Mutations in a nanobody designed against a Devosia VapC ribonuclease

The target was a PIN domain ribonuclease of the VapC toxin family, from Devosia. The site comprised a largely helical surface and adjoining loops. Every structure and binding outcome here was computed, and none came from experiment.

Target sequence: MILADTSAWINHWRTPNLRFARMLANQQIVMHPFVVGELATGSLKERHKTLLGLRRMYTLRPVAHDDVLDLMEARGLFSRGVGYMDLHLLAAALANPPVRIMTDDRRFGLVVGEFGLLA

Starting nanobody sequence: QVQLQESGGGLVQAGGSLRLSCAASGGTSNIFLMGWFRQAPGKEREFVAASLIDGDFSYYADSVRGRFTISRDNAKNTVYLEMNSLKPEDTAVYYCAAESLNSESDSPLADMSFWGQGTQVTVSS

Modelled complex:
């Protein structure tokens, strides 16, 4: 099971490939509400249909705000070029073994890799 | 054993519309992606649009964005390409393509396993 972040989704739509498409068809991609939210702020093709598709995916529950802050402090995840939303995705994956994270963001990928969760 | 049959090609004036159809038969139970490519004379085959057969996602090349719409009828194992606001630059042979879950390829969409014979679309100025 793979949680794809916003960067991975944007790159897939811009430059689609068989790997990601196959994983979607096999229901191997899981969603996060904040990823839906970030994608929804952009220019979505066939917006209504796309949002329905995103919201129908198996979706991880967000980790509580304060637990994400605690993770950030405990593991020194500040000042590393990753955002609060990135840390929410990391926290959600940590709470749901064996979910791994797919990202095209280099800095977030490094952080995810330190947890052994990079897809 | 998957066979793809295109139809709907033809000659149309610039600014006009065409609808292409592609019907799949034979061994279709594991097809997850169907789409359209095109090839103009002397050029490489290029991606146009694709649709996940069991999902709500469709993909489009930048050159056709907003003008072309892909849709599907899963009961008939058929995809359609609605082409609006056609330009002479859209003149090409249009090929249907499909991919199966049984493939282990992580390749670009151009390396799909199943292809139709093509249908000519000609857009006159």
């Amino acid at each position: 099971m793979i949680l794809a972040d916003t960067s991975a989704w944007i790159n897939h739509w811009r430059t689609p490939n068989l790997r990601f498409a196959r994983m979607l068809a096999n229901q191997q991609i899981v969603m996060h509400p904040f990823v839906v939210g970030e994608l929804a702020t952009g220019s979505l093709k066939e917006r209504h249909k796309t949002l329905l598709g995103l919201r129908r995916m198996y979706t991880l529950r967000p980790v509580a705000h304060d637990d994400v802050l605690d993770l950030m402090e405990a593991r020194g995840l500040f000042s590393r070029g990753v955002g609060y939303m990135d840390l929410h995705l990391l926290a959600a994956a940590l709470a749901n073994p064996p979910v791994r994270i797919m990202t095209d963001d280099r800095r977030f990928g490094l952080v995810v890799g330190e947890f052994g969760l990079l897809a | 054993q998957v066979q793809l049959q295109e139809s709907g090609g033809g000659l149309v004036q610039a600014g006009g519309s065409l609808r292409l159809s592609c019907a799949a038969s034979g061994g279709t139970s594991n097809i997850f992606l169907m789409g359209w490519f095109r090839q103009a004379p002397g050029k490489e085959r290029e991606f146009v649009a694709a649709s996940l057969i069991d999902g709500d996602f469709s993909y489009y090349a930048d050159s056709v964005r907003g003008r072309f719409t892909i849709s599907r009828d899963n009961a008939k194992n058929t995809v359609y390409l609605e082409m609006n606001s056609l330009k002479p630059e859209d003149t090409a042979v249009y090929y249907c393509a499909a991919e199966s879950l049984n493939s282990e390829s992580d390749s670009p969409l151009a390396d799909m396993s199943f292809w139709g014979q093509g249908t000519q679309v000609t857009v006159s100025s």

Numbering is sequential along each chain rather than by an antibody scheme. Residues belong to the nanobody unless marked as the target's. At the start, CDR2 lay against a hydrophobic patch around target Trp9, Leu24 and Leu54, while CDR1 and CDR3 covered target Pro16 to Ala25.

Trial 1. The p.Leu52Val + p.Asp56Val + p.Phe57Ile + p.Asp106Met variant replaced Leu52 and Phe57, which packed on the hydrophobic patch, and aspartates that formed salt bridges with target Arg56 and Arg22, respectively. The model estimated that binding was greatly diminished. No reliable pose emerged, and no single mutation could be blamed.

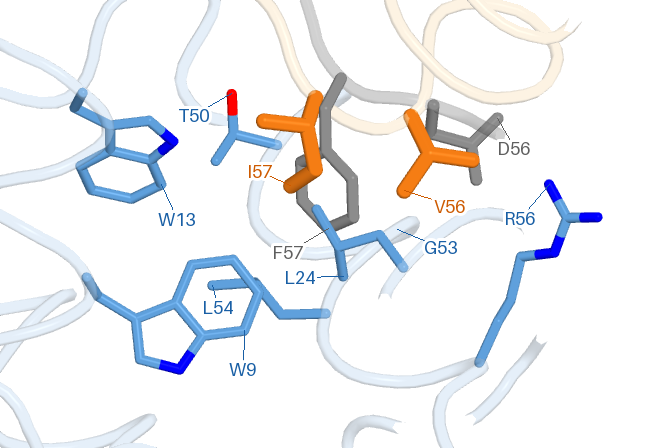
Mutations p.Phe57Ile and p.Asp56Val with target Trp9, Leu24 and Arg56, showing old side chains in gray, new ones in orange and target residues in blue. Each close-up shows one of several predicted models, with close polar atoms joined by dashes; the discussion ignores those that don't recur across predictions.

Trial 2. Mutation p.Phe57Tyr added a hydroxyl to a CDR2 ring that contacted target Trp9, Trp13, Leu24, Gly53, Leu54 and Met57. The variant was predicted to bind far worse. Tyr57 retained only target Leu24, and Leu52, Asp56 and Tyr59 also lost packing. The patch probably could not accommodate the extra polar group.

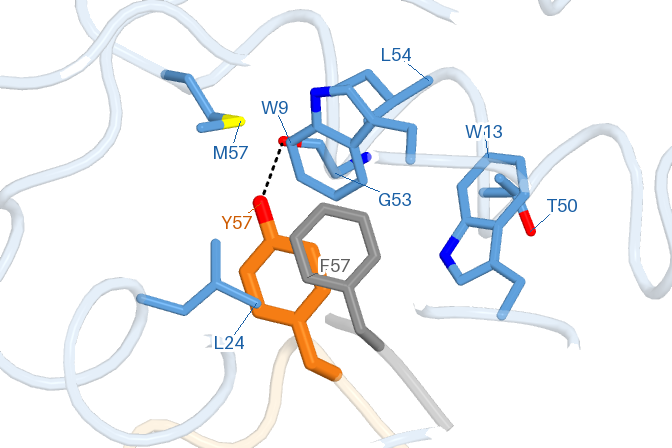
Mutation p.Phe57Tyr with target Trp9, Trp13, Leu24 and Leu54.

Trial 3. Besides Phe57, p.Phe32Ile + p.Phe57Met + p.Ser58His + p.Leu109Met altered Phe32 (against target Ala21, Arg22 and Ala25), Ser58 (hydrogen-bonded to target Lys49) and Leu109 (against target Pro16 to Leu18). Following these mutations, predicted binding fell far below that of the running best. The complex could not be modelled with confidence; losing the aromatic rings was a plausible cause.

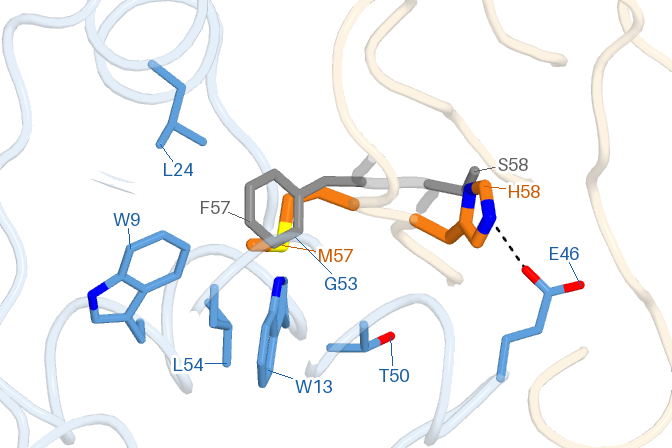
Mutations p.Phe57Met and p.Ser58His with target Trp9, Trp13, Leu24 and Glu46.

Trial 4. Mutation p.Pro108Asp put a charge in place of a CDR3 proline that only grazed target Leu18. The running best was roughly matched in predicted binding. Asp108 was equally peripheral, which probably explained the tolerance.

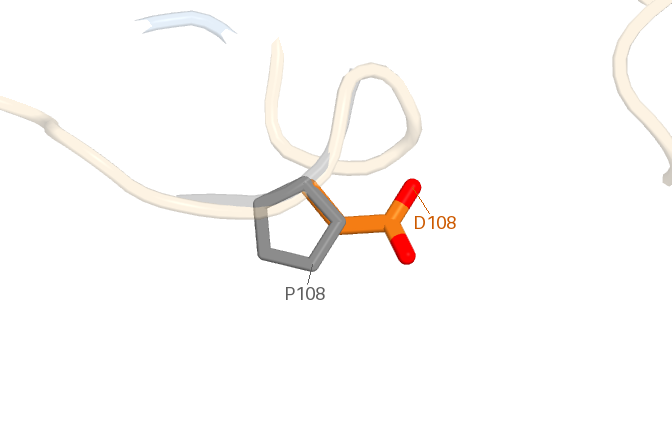
Mutation p.Pro108Asp, with no target residue near enough to draw.

Trial 5. Mutation p.Phe57Ile exchanged the ring on the hydrophobic patch for a smaller, branched side chain. The sequence containing it was predicted to bind much more loosely. Ile57 reached only target Trp9 and Leu24, and a new salt bridge between Asp62 and target Lys45 did not compensate. Hydrophobicity alone seemed insufficient without the ring's size and flat shape.

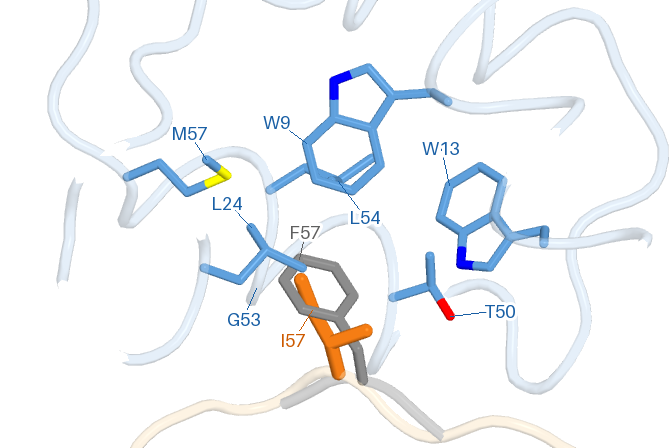
Mutation p.Phe57Ile with target Trp9, Leu24, Leu54 and Met57.

Trial 6. Mutation p.Asp56Gln neutralized a CDR2 residue that packed on target Gly53 and paired with target Arg56. The model estimated little change in binding. Gln56 lost the salt bridge but kept the packing and hydrogen-bonded to the backbone of target Gly53, suggesting that the charge was replaceable.

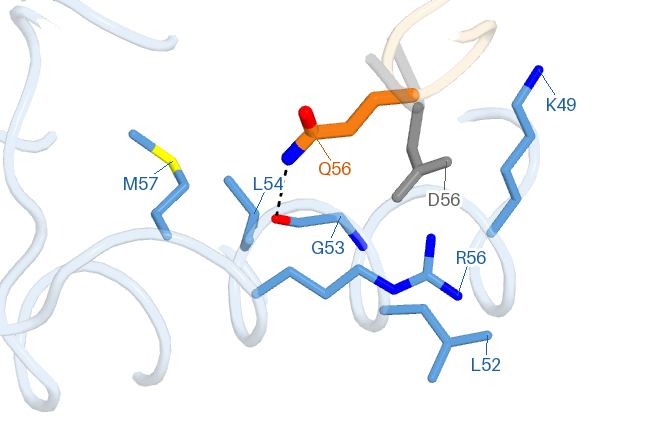
Mutation p.Asp56Gln with target Gly53 and Arg56.

Trial 7. Mutation p.Leu52Thr shortened a CDR2 side chain resting on target Ala21 and Leu24. Predicted binding was far worse. Thr52 made no stable contact with the target, probably being too short and polar for this nonpolar surface.

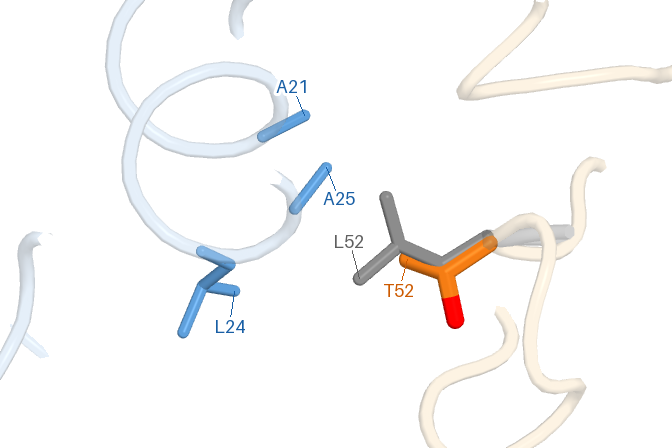
Mutation p.Leu52Thr with target Ala21, Leu24 and Ala25.

Trial 8. Mutation p.Pro108Leu placed a larger hydrophobic residue at the position skirting target Leu18. After this change, the target was expected to be bound about as well as by the running best. Leu108 also made only marginal contact, so its added bulk apparently found nothing to cover.

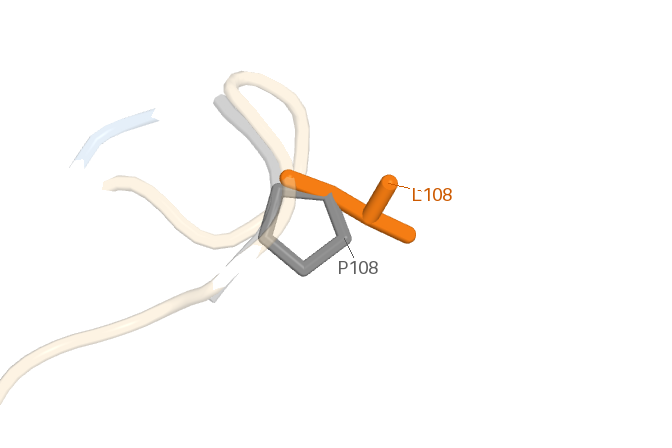
Mutation p.Pro108Leu, with no target residue within drawing distance.

Trial 9. The p.Phe57Leu + p.Tyr59His variant changed both Phe57 on the patch and Tyr59, which hydrogen-bonded to target His12 and packed on target His12, Trp13 and Pro16. The running best remained by far the better predicted binder. No dependable pose was found. The result fitted a need for Phe57, but left the role of Tyr59 unresolved.

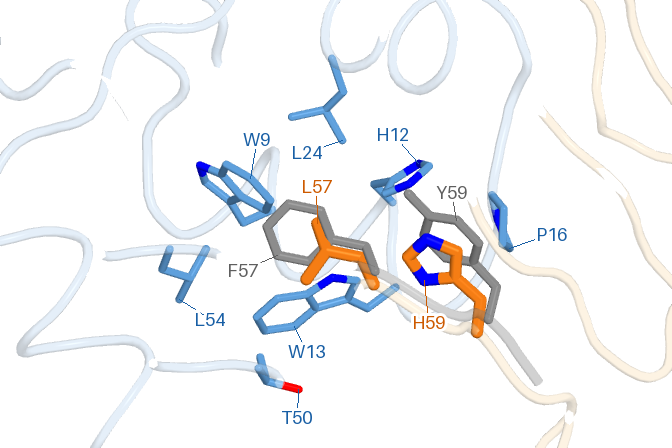
Mutations p.Phe57Leu and p.Tyr59His with target Trp9, His12, Trp13 and Pro16.

Trial 10. In p.Leu52Tyr + p.Ser100Asp + p.Ser103Asp + p.Asp106Ala, the original Leu52 packed on target Ala21 and Leu24. The other residues met target Arg22: Ser100 marginally, Ser103 through a backbone hydrogen bond and Asp106 through a salt bridge. This sequence was predicted to bind more loosely. Tyr52 shifted from target Ala21 to hydrogen-bond with the backbone of target Leu24 and Ala25, while the new aspartates added no contacts. Ala106 lost the salt bridge and most packing on target Arg19. Those losses may have outweighed the gains, which included Glu99 pairing with target Arg22 and Ser58 bonding to target Glu46.

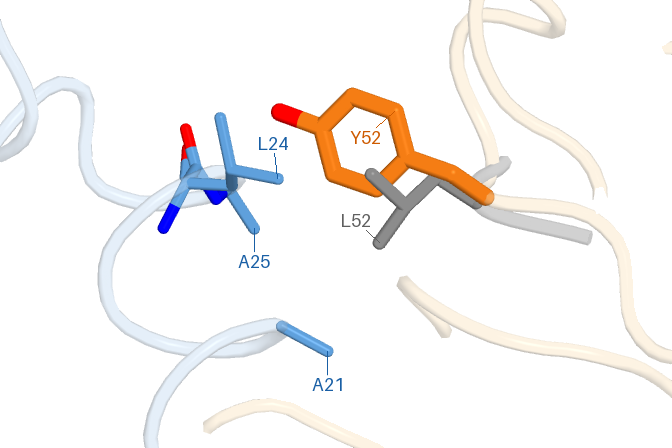
Mutation p.Leu52Tyr with target Ala21, Leu24 and Ala25.

Trial 11. The p.Tyr59Asn + p.Glu99Gln + p.Asp106Glu + p.Leu109Phe variant altered Tyr59, beside target His12 and Trp13, and CDR3 residues touching target Pro16 to Arg19 and Arg22. The model estimated a large loss of binding. The pose was too uncertain to assign contacts. Removal of the Tyr59 ring was a possible cause, though it was not isolated.

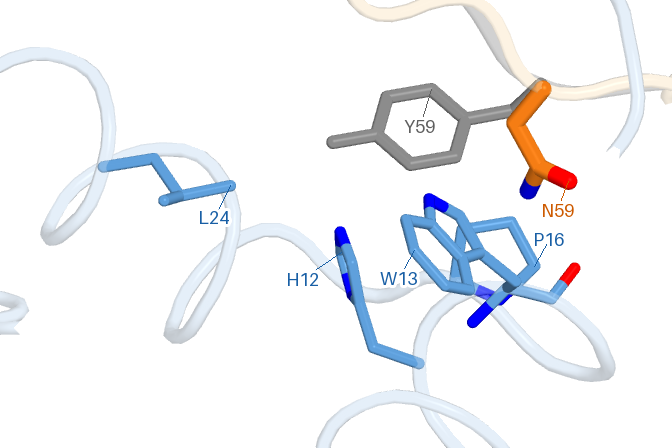
Mutation p.Tyr59Asn, overlaid on the earlier design's pose, with target His12, Trp13 and Pro16.

Trial 12. Mutation p.Ser107Gly removed the side chain of a CDR3 residue whose backbone hydrogen-bonded to that of target Leu18. The variant was predicted to bind better and became the running best. The backbone bond persisted, and Met112 now packed on target Leu18. Glycine's small size and flexibility may have let the loop settle more closely.

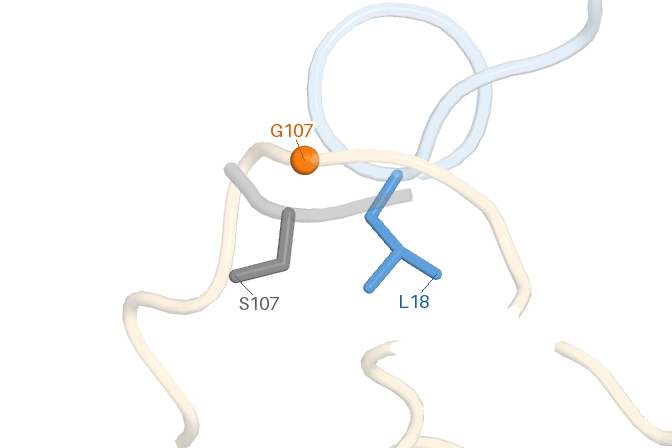
Mutation p.Ser107Gly with target Leu18.

Trial 13. On the Gly107 background, p.Asp56Ser + p.Leu109Phe replaced the salt-bridge partner of target Arg56 and the leucine on target Pro16 to Leu18. Following these mutations, predicted binding exceeded that of the running best, and both were carried forward. Phe109 extended the packing to target Ala21, whereas Ser56 only brushed target Gly53. Framework Asp62 and Arg65 gained salt bridges with target Lys45 and Glu46, respectively, and Phe57 lost contact with target Trp13. The larger ring may have helped, but neither mutation was tested alone.

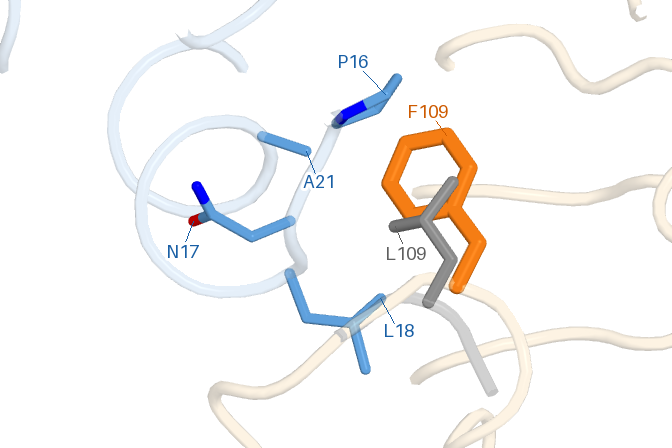
Mutation p.Leu109Phe with target Pro16, Asn17, Leu18 and Ala21.

Trial 14. Mutation p.Pro108Gly removed a rigid residue now at the fringe of target Pro16 to Leu18. It approximately matched the running best in predicted binding and was not retained. Gly108 stayed at the fringe, again suggesting that this side chain contributed little.

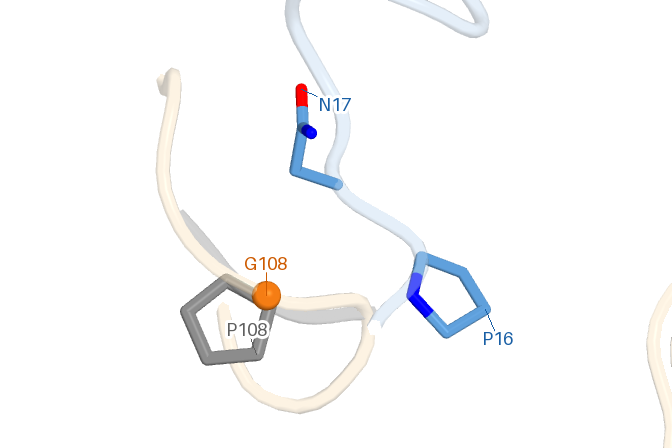
Mutation p.Pro108Gly with target Pro16 and Asn17.

Trial 15. The p.Phe32Tyr + p.Ser56Asp + p.Ser58Thr + p.Leu101Phe variant changed Phe32 (on target Ala21, Arg22 and Ala25), Ser56 (near target Gly53), Ser58 (bonded to target Lys49) and Leu101 (grazing target Arg22, Ala25 and Asn26). This sequence was predicted to bind about as tightly and was set aside. Tyr32 added a hydrogen bond to the backbone of target Leu18, Asp56 restored its salt bridge, and Phe101 packed where leucine had grazed. Thr58 lost the hydrogen bond. The contacts did not explain why these gains brought no net benefit.

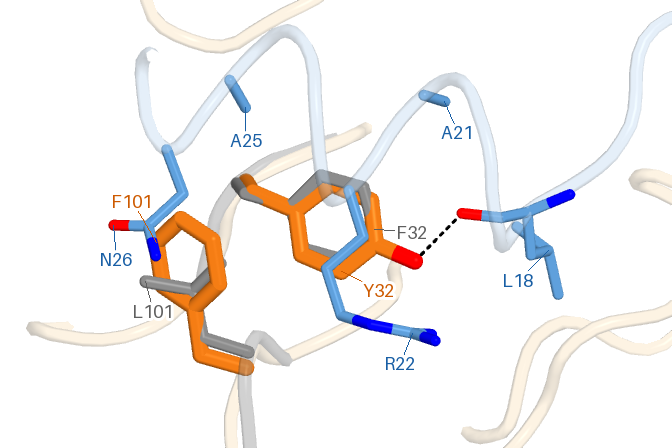
Mutations p.Phe32Tyr and p.Leu101Phe with target Leu18, Arg22, Ala25 and Asn26.

Trial 16. Mutation p.Ser58Thr alone added a methyl group to the CDR2 residue hydrogen-bonded to target Lys49. The model estimated essentially unchanged binding, so the running best stood. Thr58 packed on the lysine instead, suggesting that the hydrogen bond was not essential.

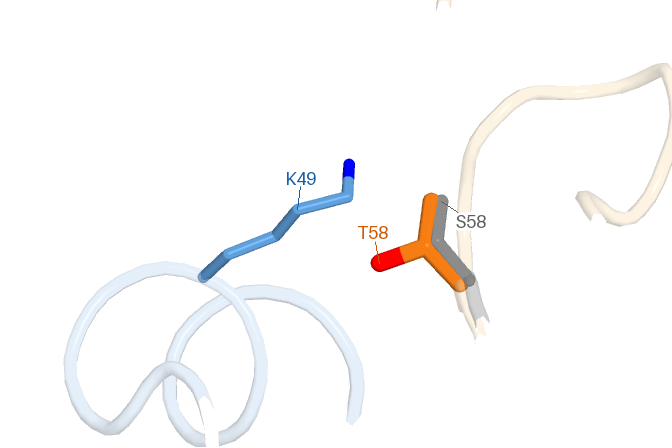
Mutation p.Ser58Thr with target Lys49.

Trial 17. In p.Asp54Asn + p.Ser56Leu + p.Leu101Phe + p.Asp106Glu, the original Asp54 lacked stable contacts, Ser56 and Leu101 touched the target only lightly, and Asp106 packed on target Arg19 and paired with target Arg22. The variant was predicted to bind better and became the running best. Asn54 hydrogen-bonded to the backbone of target Leu24, and Leu56 packed on target Gly53 and Arg56. Phe101 covered target Arg22, Ala25 and Asn26, while Glu106 traded the salt bridge for a backbone-to-backbone bond with target Arg19. New backbone hydrogen bonds also ran from Asn54 and Gly55 to target Arg56, and from Ser100 and Phe101 to target Arg22. Closer fit of both loops probably contributed, but individual effects could not be separated.

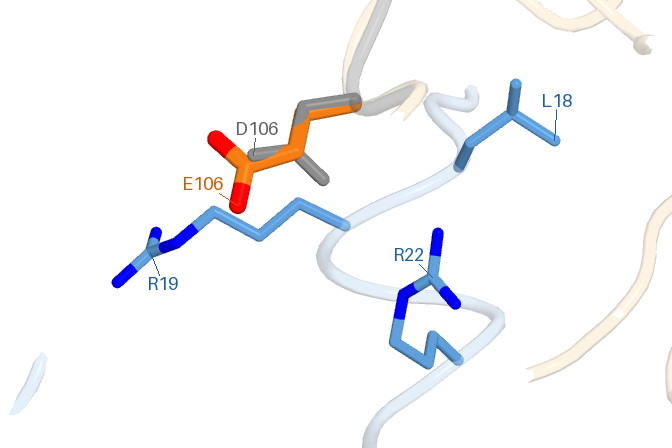
Mutation p.Asp106Glu with target Leu18, Arg19 and Arg22.

The best design overall came from trial 17 and carried p.Asp54Asn + p.Asp56Leu + p.Leu101Phe + p.Asp106Glu + p.Ser107Gly + p.Leu109Phe relative to the start. It was predicted to bind far better than the starting nanobody, with a confidently modelled interface.

Final sequence: QVQLQESGGGLVQAGGSLRLSCAASGGTSNIFLMGWFRQAPGKEREFVAASLINGLFSYYADSVRGRFTISRDNAKNTVYLEMNSLKPEDTAVYYCAAESFNSESEGPFADMSFWGQGTQVTVSS

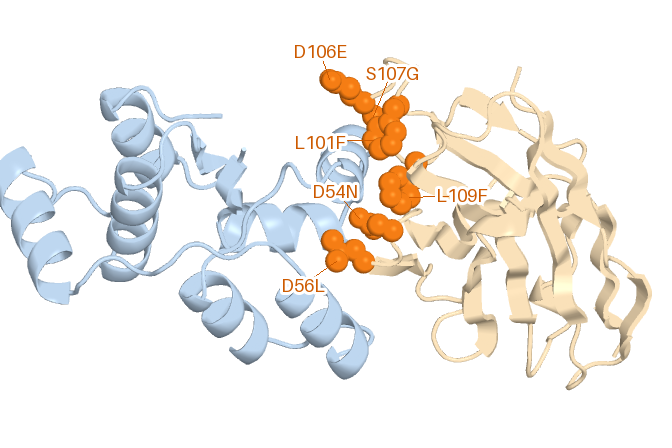
The final complex, with the target in pale blue, the nanobody in pale orange and side chains differing from the start as orange spheres.

For this target, the predictions favored Phe57 on the hydrophobic patch and a nonpolar leucine at position 52 against target Ala21 and Leu24. Phe32 and Tyr59 supplied further aromatic packing, although neither was varied alone. In CDR3, the predictions favored glycine at 107, the only gain traced to a single mutation. Asn54, Leu56, Phe101, Glu106 and Phe109 were supported only in combinations, which offered broader packing and backbone hydrogen bonds to target Arg19, Arg22 and Arg56. Salt bridges from positions 56 and 106 appeared dispensable, position 58 accepted serine or threonine, and position 108 tolerated every residue tried. The predictions argued most strongly against adding a hydroxyl to Phe57, replacing its ring with an aliphatic side chain, or putting a short polar residue at position 52.